# Designing an antibody Fv against an IDEAL domain-containing protein

The target is an IDEAL domain-containing protein from Fredinandcohnia.

Target sequence: MKMGLGKVNVLKHRFVLLKTSVIEVECPCTNCEGLKKIEVKKGTILTITPDRKFVDSLGWYVLVDFDDKCQVYINIHDFEKYYFENIFCSFIDLDLKLNYIEYKLDESLDERNEEAFHILTNELSDLNELREKIIRDMSIYNDV

Starting Fv, numbered sequentially along each chain: VH: QITLKESGPTLVKPTQTLTLTCTFSGFSLDDVFVIISWIRQPPGKALEWLASIDDDDEKFYNPSLKSRLTVTKDTSKNQVVLTMTNMDPVDTATYYCARGTFIMIGYWGQGTLVTVSS VL: DIQMTQSPSSLSTSVGDRVTITCRASQDINLHLAWYQQKPGKAPKLLIYDAKTLYSGVASRFSGSGSGTDFTFTISSLQPEDVATYFCQQRLHVTLTFGQGTKLEIK

A model of the two together, with the target as the first chain:
Amino acid sequence: MKMGLGKVNVLKHRFVLLKTSVIEVECPCTNCEGLKKIEVKKGTILTITPDRKFVDSLGWYVLVDFDDKCQVYINIHDFEKYYFENIFCSFIDLDLKLNYIEYKLDESLDERNEEAFHILTNELSDLNELREKIIRDMSIYNDV
Amino acid sequence: QITLKESGPTLVKPTQTLTLTCTFSGFSLDDVFVIISWIRQPPGKALEWLASIDDDDEKFYNPSLKSRLTVTKDTSKNQVVLTMTNMDPVDTATYYCARGTFIMIGYWGQGTLVTVSS
Amino acid sequence: DIQMTQSPSSLSTSVGDRVTITCRASQDINLHLAWYQQKPGKAPKLLIYDAKTLYSGVASRFSGSGSGTDFTFTISSLQPEDVATYFCQQRLHVTLTFGQGTKLEIK
């Protein structure tokens, strides 16, 4: 695993899982060939590494760190699909989501929309917990 | 809104080097999963991929043309540049730049016709 | 290189008809196939990616199916504005390749 990416690269190459999901991965060892499905928990931090490999008929795979503990290969096509389906988002995307939700929360108060207020408050709480985990992770990078 | 525009010469003589610039707006080359691709289409013929450059500065080239192609980017100018050496009349085509990801190409420039003729 | 073969090369049919275009890959490309529409003098427009996923803003009359080597693109009810050339593209490998295209016309 490569270390020492800059702060901008950490924000670009790191993602947080927004909801617990089953994803398809490939074991990195040469004797464990084949696709496996694993459950990944909400709040897991994924780091894209520079390591790539091409698997005949399946395409390009990228080696991804999960919580800086284990590494698996994920099909780049699948990884990108998960991103666009909002299964995970980048650290920058999370800040944008929080800003948007804070805006909508203020709007719900102005409009006296109690239902929207409760929904948005729950979303804000969930995303703030994820943001705190990200901040802790970034602090580890900067303090090393 | 995302836009891309190709610029460069429209007439090139055989053996000369073609340089095309893709200028874009509405996104950054440092955005996640951004890939800029150069694709050409000879009149009445199929599209042919030439080269791509991604957000990590990884470059990919059509193997049959690799020795003639160079792609570079300048993030501060929102530009990607394609250079193709030793132009031949068979290289006459409309040249497109396009923005996509690993799974799709969702935004295309309008294209620029490059004619290679004596 | 992965070669993409489309059939038919041209097709003439009536408004309201069902249109079917096929694309065959020279090797297994899983679901890594896209379909594009191109009108004369215009850049291509993405319709379908991942073999069967409709791109944002694309009409529901367009659909795709298939996996592996054999893929099908369908227009459920042809509209006048659908006159164009349609082509497939494999995206399994970074060395992208395109089908030769199918020219669709209205009788």
């Amino acid at each position: 695993m490569k270390m020492g990416l800059g702060k901008v690269n950490v924000l670009k190459h790191r993602f947080v899982l927004l909801k617990t999901s089953v994803i398809e991965v490939e074991c990195p060892c040469t004797n464990c060939e084949g696709l496996k499905k694993i459950e990944v928990k909400k709040g897991t931090i994924l780091t894209i590494t520079p390591d790539r490999k091409f698997v005949d008929s399946l395409g390009w795979y990228v080696l991804v760190d999960f919580d800086d503990k284990c590494q698996v290969y994920i099909n780049i096509h699948d990884f990108e699909k998960y991103y666009f389906e909002n299964i995970f988002c980048s650290f920058i995307d999370l800040d944008l989501k929080l800003n948007y939700i804070e805006y909508k929360l203020d709007e719900s108060l102005d409009e006296r929309n109690e239902e929207a207020f409760h929904i948005l408050t729950n979303e804000l709480s969930d995303l703030n917990e994820l943001r705190e985990k990200i901040i802790r992770d970034m602090s580890i990078y900067n303090d090393v | 809104q995302i836009t891309l525009k190709e610029s460069g010469p429209t007439l090139v003589k055989p053996t000369q080097t073609l340089t095309l610039t893709c200028t874009f707006s509405g996104f950054s080359l440092d955005d996640v999963f951004v890939i800029i691709s150069w694709i050409r289409q000879p009149p009445g013929k199929a599209l042919e991929w030439l080269a791509s450059i991604d957000d990590d500065d990884e470059k990919f080239y059509n193997p049959s043309l690799k020795s003639r192609l160079t792609v570079t980017k300048d993030t501060s100018k929102n530009q990607v540049v394609l250079t193709m050496t030793n132009m031949d009349p068979v290289d006459t085509a409309t040249y497109y730049c396009a923005r996509g990801t690993f799974i799709m190409i969702g935004y295309w420039g309008q294209g620029t016709l490059v004619t290679v003729s004596s | 290189d992965i070669q993409m073969t489309q059939s038919p090369s041209s097709l003439s049919t009536s408004v309201g008809d069902r249109v079917t275009i096929t694309c065959r890959a020279s090797q297994d490309i899983n679901l890594h196939l896209a379909w594009y529409q191109q009108k004369p003098g215009k850049a291509p427009k993405l319709l379908i990616y991942d073999a069967k996923t409709l791109y944002s803003g694309v009409a529901s009359r367009f659909s795709g199916s298939g996996s592996g080597t054999d893929f099908t693109f369908t227009i459920s009810s042809l509209q006048p504005e659908d006159v164009a050339t349609y082509f497939c593209q494999q995206r399994l490998h970074v060395t992208l390749t395109f089908g030769q295209g199918t020219k669709l016309e209205i009788k």

All structures and binding effects here are computed predictions, untested by experiment.

## Variant 1

Problem: Heavy F102W with light H93G: good idea or bad idea for binding?

Solution: Good idea; predicted affinity rises, and both swaps carry forward. The larger tryptophan keeps phenylalanine's packing against target I76 and backbone hydrogen bond with target E80. Glycine only grazes target F54, where histidine rested. Heavy F33 loses target I48, and heavy D56 its salt bridge to target R52. These contacts do not explain the gain, and neither swap earns separate credit.

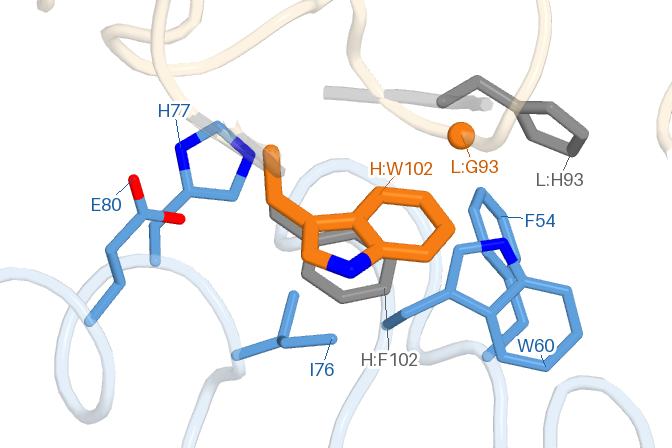
Heavy F102W and light H93G, with old side chains gray, new ones orange, and target F54, W60, I76 and E80 blue. Only one of the repeated predictions is pictured each time, with dashes for its possible hydrogen bonds; the text goes by what most predictions agree on, which may be fewer bonds.

## Variant 2

Problem: Predict the consequence of heavy F33K for target engagement.

Solution: Probably much weaker engagement. Phenylalanine in CDR-H1 nestles against target F79, E80 and Y83, whereas the lysine variant cannot be placed reliably. A charged tip likely suits this largely aromatic patch poorly, despite the nearby glutamate.

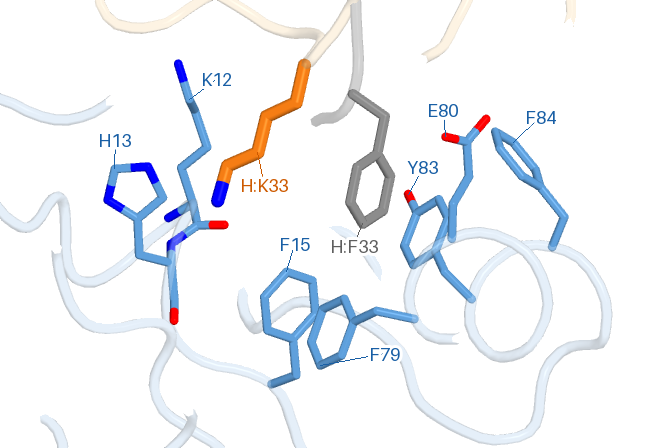
Heavy F33K, overlaid on the earlier pose near target F79, E80 and Y83.

## Variant 3

Problem: Where does heavy F33R with light G93P land relative to the best design so far?

Solution: Far below it in predicted binding. No dependable binding arrangement emerges. Arginine may be too polar for the aromatic patch, and proline may distort CDR-L3, but their effects cannot be separated.

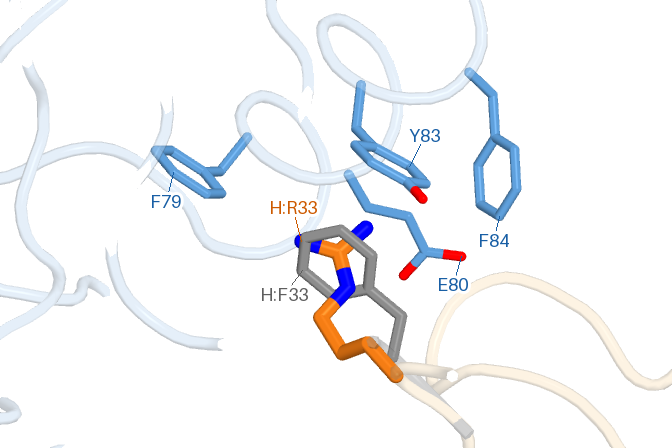
Heavy F33R, overlaid on the earlier pose near target F79, E80 and Y83.

## Variant 4

Problem: Is heavy F33I a good or bad idea?

Solution: Neither, really; predicted binding holds steady, and phenylalanine stays. Isoleucine covers the same target residues, F79, E80 and Y83, while heavy I103 gains a backbone hydrogen bond with target E80. Nonpolar bulk apparently suffices without a ring.

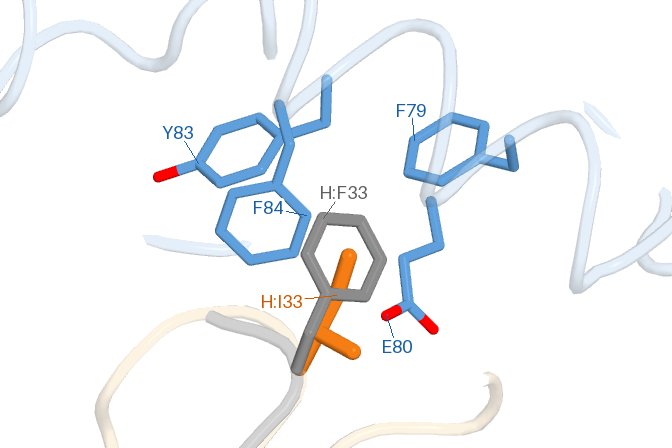
Heavy F33I beside target F79, E80 and Y83.

## Variant 5

Problem: What does heavy E58F do to target engagement?

Solution: It probably strengthens engagement greatly, and the swap is kept. Glutamate in CDR-H2 has no lasting partner, whereas phenylalanine lies against target R52 and W60, whose flat groups plausibly suit an aromatic ring.

The pose also shifts, which may contribute. Heavy D54 and D56 gain salt bridges to target R52, and light V94 replaces light L92 against target F54. Heavy D56 releases target K12, and light D28 leaves target S57.

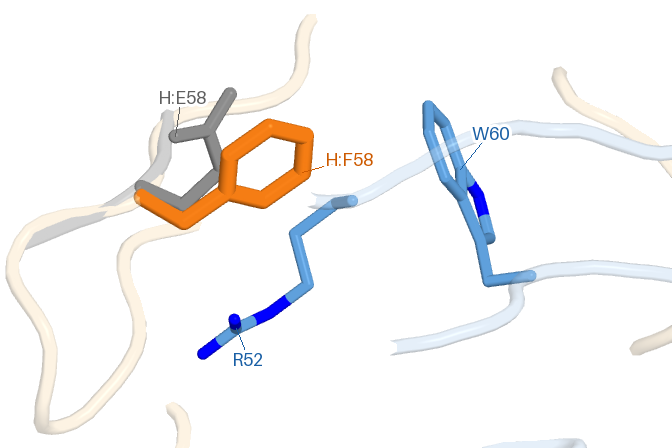
Heavy E58F beside target R52 and W60, with the old binder overlaid on the new pose.

## Variant 6

Problem: How does light D50S with light L92S compare with the best design so far?

Solution: Its predicted binding falls far below. Light D50 in CDR-L2 hydrogen-bonds to target H77 and packs against it, while light L92 in CDR-L3 meets target L58. The serines, perhaps too short, lose these contacts. A new backbone hydrogen bond between light R91 and target H77 apparently cannot compensate. Either swap could dominate.

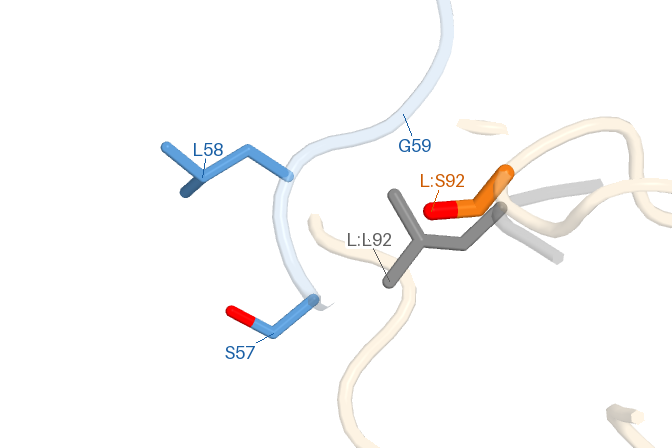
Light L92S beside target S57, L58 and G59.

## Variant 7

Problem: Light R91G: good idea or bad idea?

Solution: Bad idea; modelled binding drops. Neither residue contacts the target consistently, so the effect may be indirect, with glycine loosening CDR-L3. Nearby light V94 loses target F54, although hydrogen bonds appear from light T95 to target W60 and from heavy D30 to target K12.

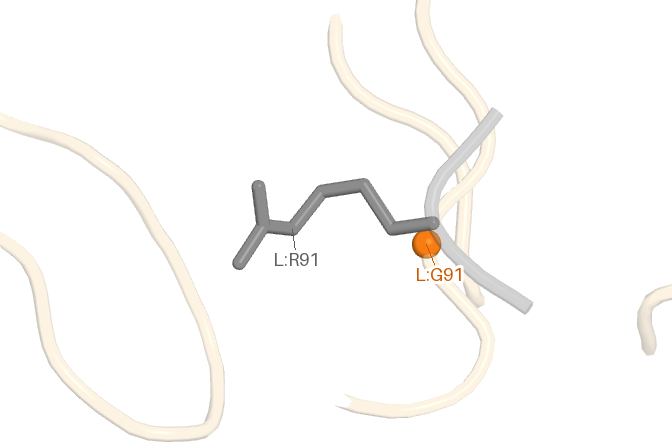
Light R91G, with no target residue close enough to draw.

## Variant 8

Problem: Predict how light H32R affects engagement.

Solution: Probably no change, so histidine stays. Arginine in CDR-L1 preserves packing with target H77 and adds a hydrogen bond to target N75 and a salt bridge to target D78. The cost of immobilizing and dehydrating a long, charged side chain may cancel those gains.

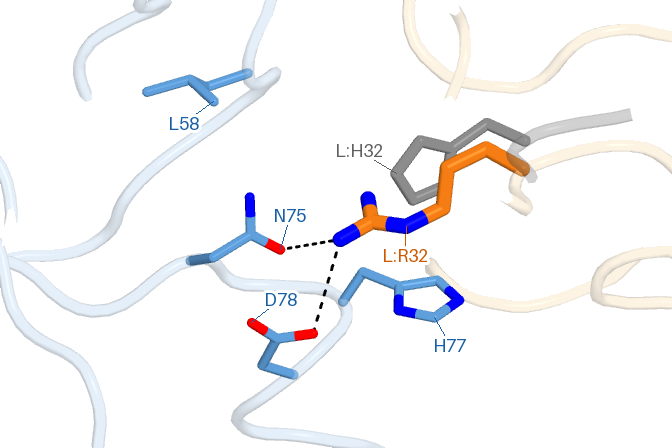
Light H32R beside target N75, H77 and D78.

## Variant 9

Problem: Where does heavy V32P land relative to the best design so far?

Solution: On par in the predictions, and it is not kept. Valine in CDR-H1 leans on target F15, which proline only brushes, suggesting that snug packing here matters little.

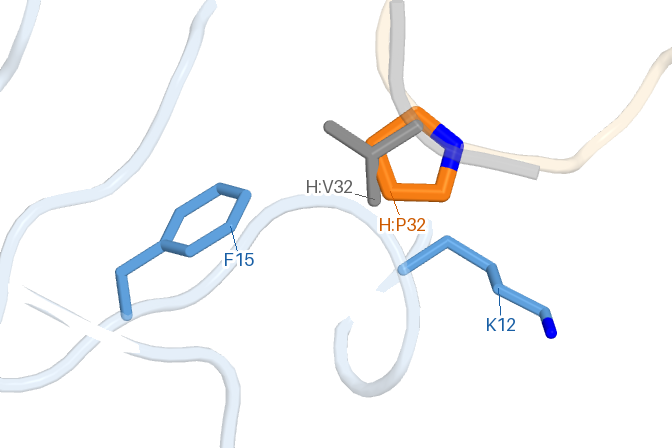
Heavy V32P beside target K12 and F15.

## Variant 10

Problem: Is light G93S a good or bad idea for binding?

Solution: Bad idea; predicted binding drops sharply. Serine touches target F54 more fully than glycine does, so the contacts do not explain the loss. CDR-L3 may need a backbone shape that glycine adopts more easily.

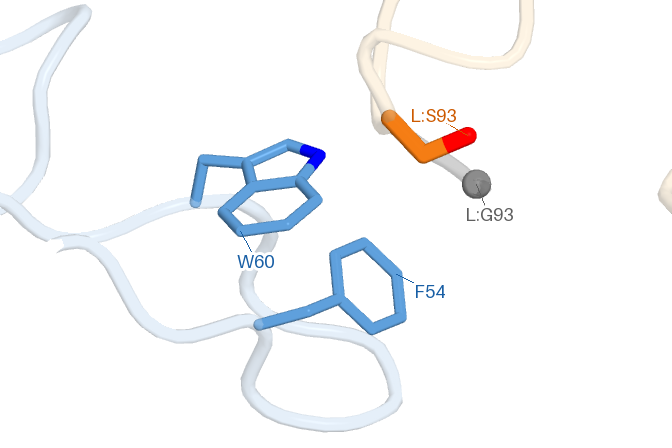
Light G93S beside target F54 and W60.

## Variant 11

Problem: Predict the consequence of heavy D55E with heavy F58A.

Solution: Probably much weaker engagement. Glutamate retains aspartate's backbone hydrogen bond with target K12, but alanine gives up the ring's packing against target R52 and W60. Losing the ring is the likelier cause, although the paired swaps leave that unproven.

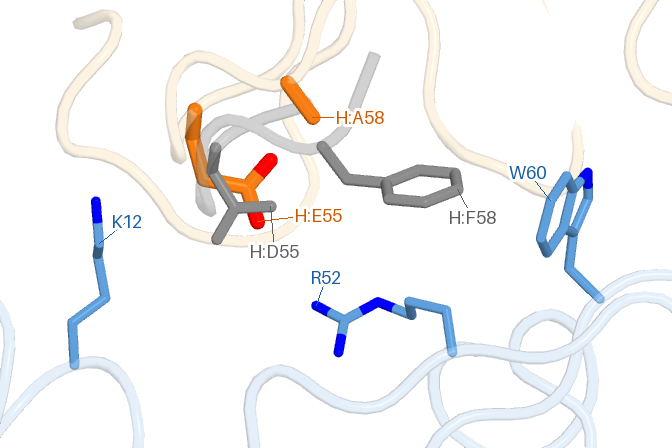
Heavy D55E and F58A beside target K12, R52 and W60.

## Variant 12

Problem: Where does heavy F33Y stand against the best design so far?

Solution: Far below it in predicted binding. Packing against target F79, E80 and Y83 gives way to an uncertain placement. Tyrosine adds only a hydroxyl, so, taken with the lysine and isoleucine results, this suggests a site intolerant of polar tips or extra length.

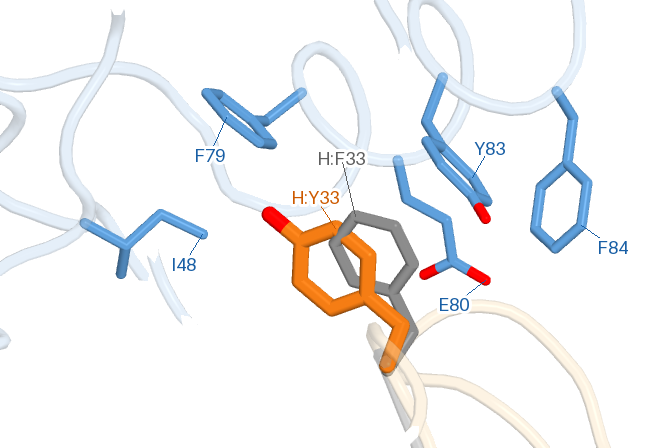
Heavy F33Y, overlaid on the earlier pose near target I48, F79, E80 and Y83.

## Variant 13

Problem: Heavy D56M: good idea or bad idea?

Solution: Good idea; computed affinity rises, and the swap carries forward. Aspartate in CDR-H2 makes a hydrogen bond to target H13 and a salt bridge to target R52. Methionine trades these for packing across target V8, H13, I48, T49 and P50, a largely nonpolar surface that plausibly suits its flexible chain. Heavy D31 also gains a salt bridge to target K12.

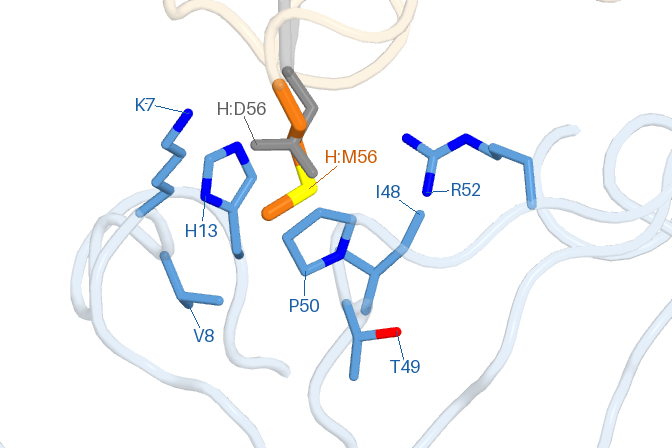
Heavy D56M among target V8, H13, I48, T49, P50 and R52.

## Variant 14

Problem: With heavy M56 in place, what does heavy V32P do to engagement?

Solution: Probably nothing, and valine stays. Proline keeps valine's contact with target F15 but loses target H13. New contacts may compensate: heavy D30 forms a backbone hydrogen bond with target H13, and heavy F33 reaches target I48.

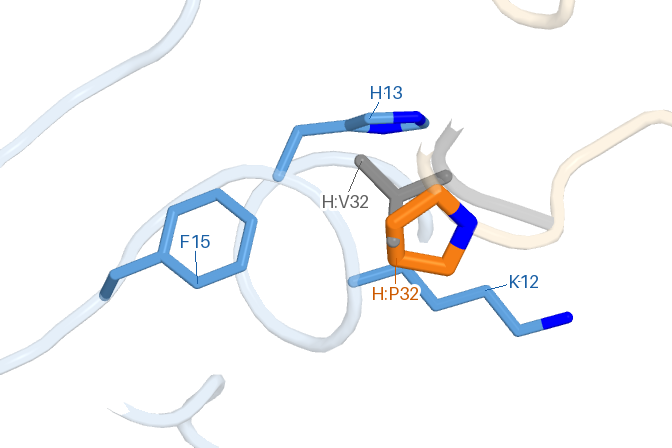
Heavy V32P beside target K12, H13 and F15.

## Variant 15

Problem: Where does heavy D31W with heavy M56L land relative to the best design so far?

Solution: Below it in expected affinity. Tryptophan replaces the salt bridge to target K12 with packing. Leucine, shorter and branched, retains target H13, I48 and P50 but misses target V8 and T49. Either loss could be responsible.

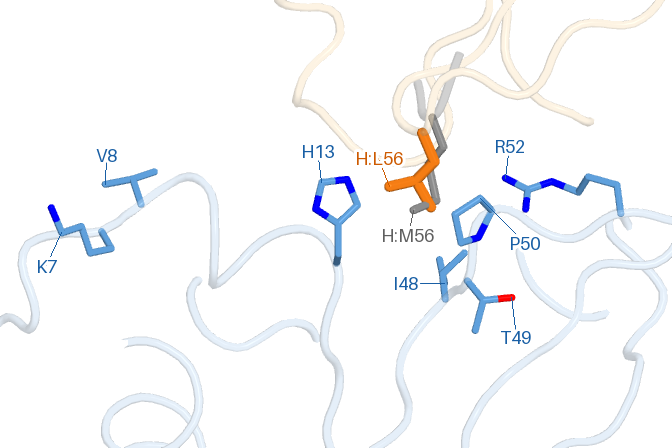
Heavy M56L near target V8, H13, I48, T49 and P50.

## Variant 16

Problem: Heavy T101S with light V94E: good idea or bad idea?

Solution: Neither; predicted binding holds steady, and neither swap is kept. Serine in CDR-H3 preserves threonine's hydrogen bond to target E80 but loses its packing. Glutamate maintains valine's contact with target F54 and adds target W60. Both swaps may be neutral, or they may offset each other.

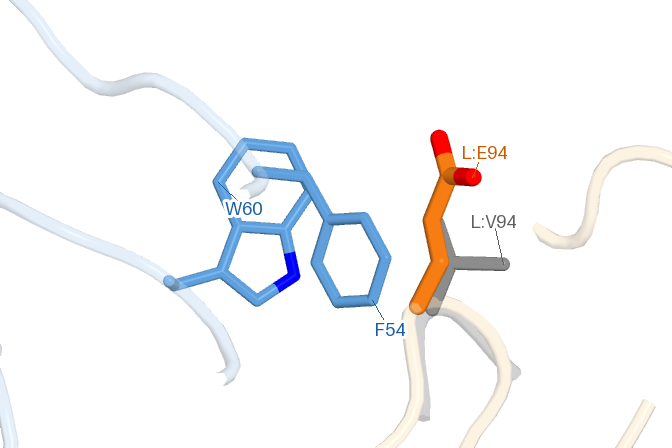
Light V94E beside target F54 and W60.

## Variant 17

Problem: Predict the effect of heavy D31Y with light H32Q on engagement.

Solution: Probably no change, so neither is adopted. Tyrosine exchanges the salt bridge to target K12 for packing, glutamine rests against target H77 as histidine does, and light L92 gains target G59. The salt bridge appears replaceable, at least in this pairing.

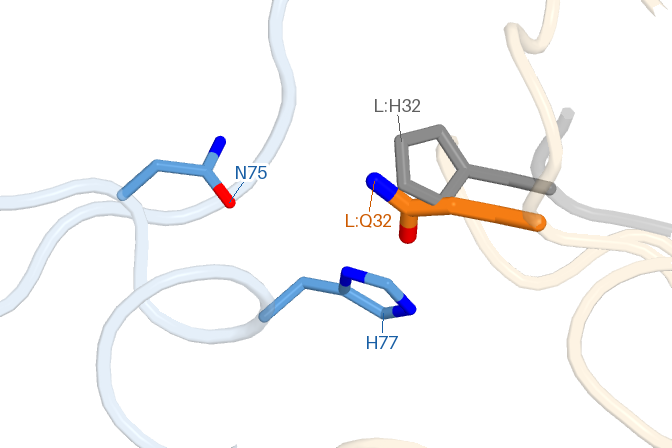
Light H32Q beside target N75 and H77.

## What the target wants

The best design overall is variant 13, predicted to bind far better than the start. It carries heavy D56M, E58F and F102W, plus light H93G.

Final sequence: VH: QITLKESGPTLVKPTQTLTLTCTFSGFSLDDVFVIISWIRQPPGKALEWLASIDDMDFKFYNPSLKSRLTVTKDTSKNQVVLTMTNMDPVDTATYYCARGTWIMIGYWGQGTLVTVSS VL: DIQMTQSPSSLSTSVGDRVTITCRASQDINLHLAWYQQKPGKAPKLLIYDAKTLYSGVASRFSGSGSGTDFTFTISSLQPEDVATYFCQQRLGVTLTFGQGTKLEIK

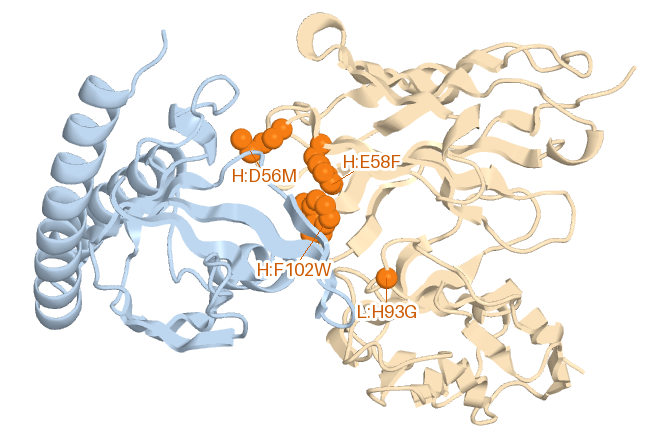
The final complex, with the target pale blue, the binder pale orange and side chains changed from the start as orange spheres.

The predictions favor nonpolar side chains at three heavy positions: phenylalanine or isoleucine at 33 against target F79 and Y83, methionine at 56 reaching target V8 through to P50 across the surface, and phenylalanine at 58 against target R52 and W60. Heavy W102 packs against target W60 and I76, though its own benefit is not isolated.

The favored design also has polar anchors: heavy D54 at target R52, a hydroxyl at heavy 101 for target E80, and light D50 at target H77. In the light chain's third loop, the predictions favor keeping R91 and G93 despite their scant contacts, and possibly L92. Heavy 32 and light 32 are more permissive, and extra polar bonds from the latter bring no predicted gain.

The predictions argue against charged or hydroxyl-tipped residues at heavy 33, removing the ring at heavy 58, serine at light 93, and shrinking light D50 and L92 together.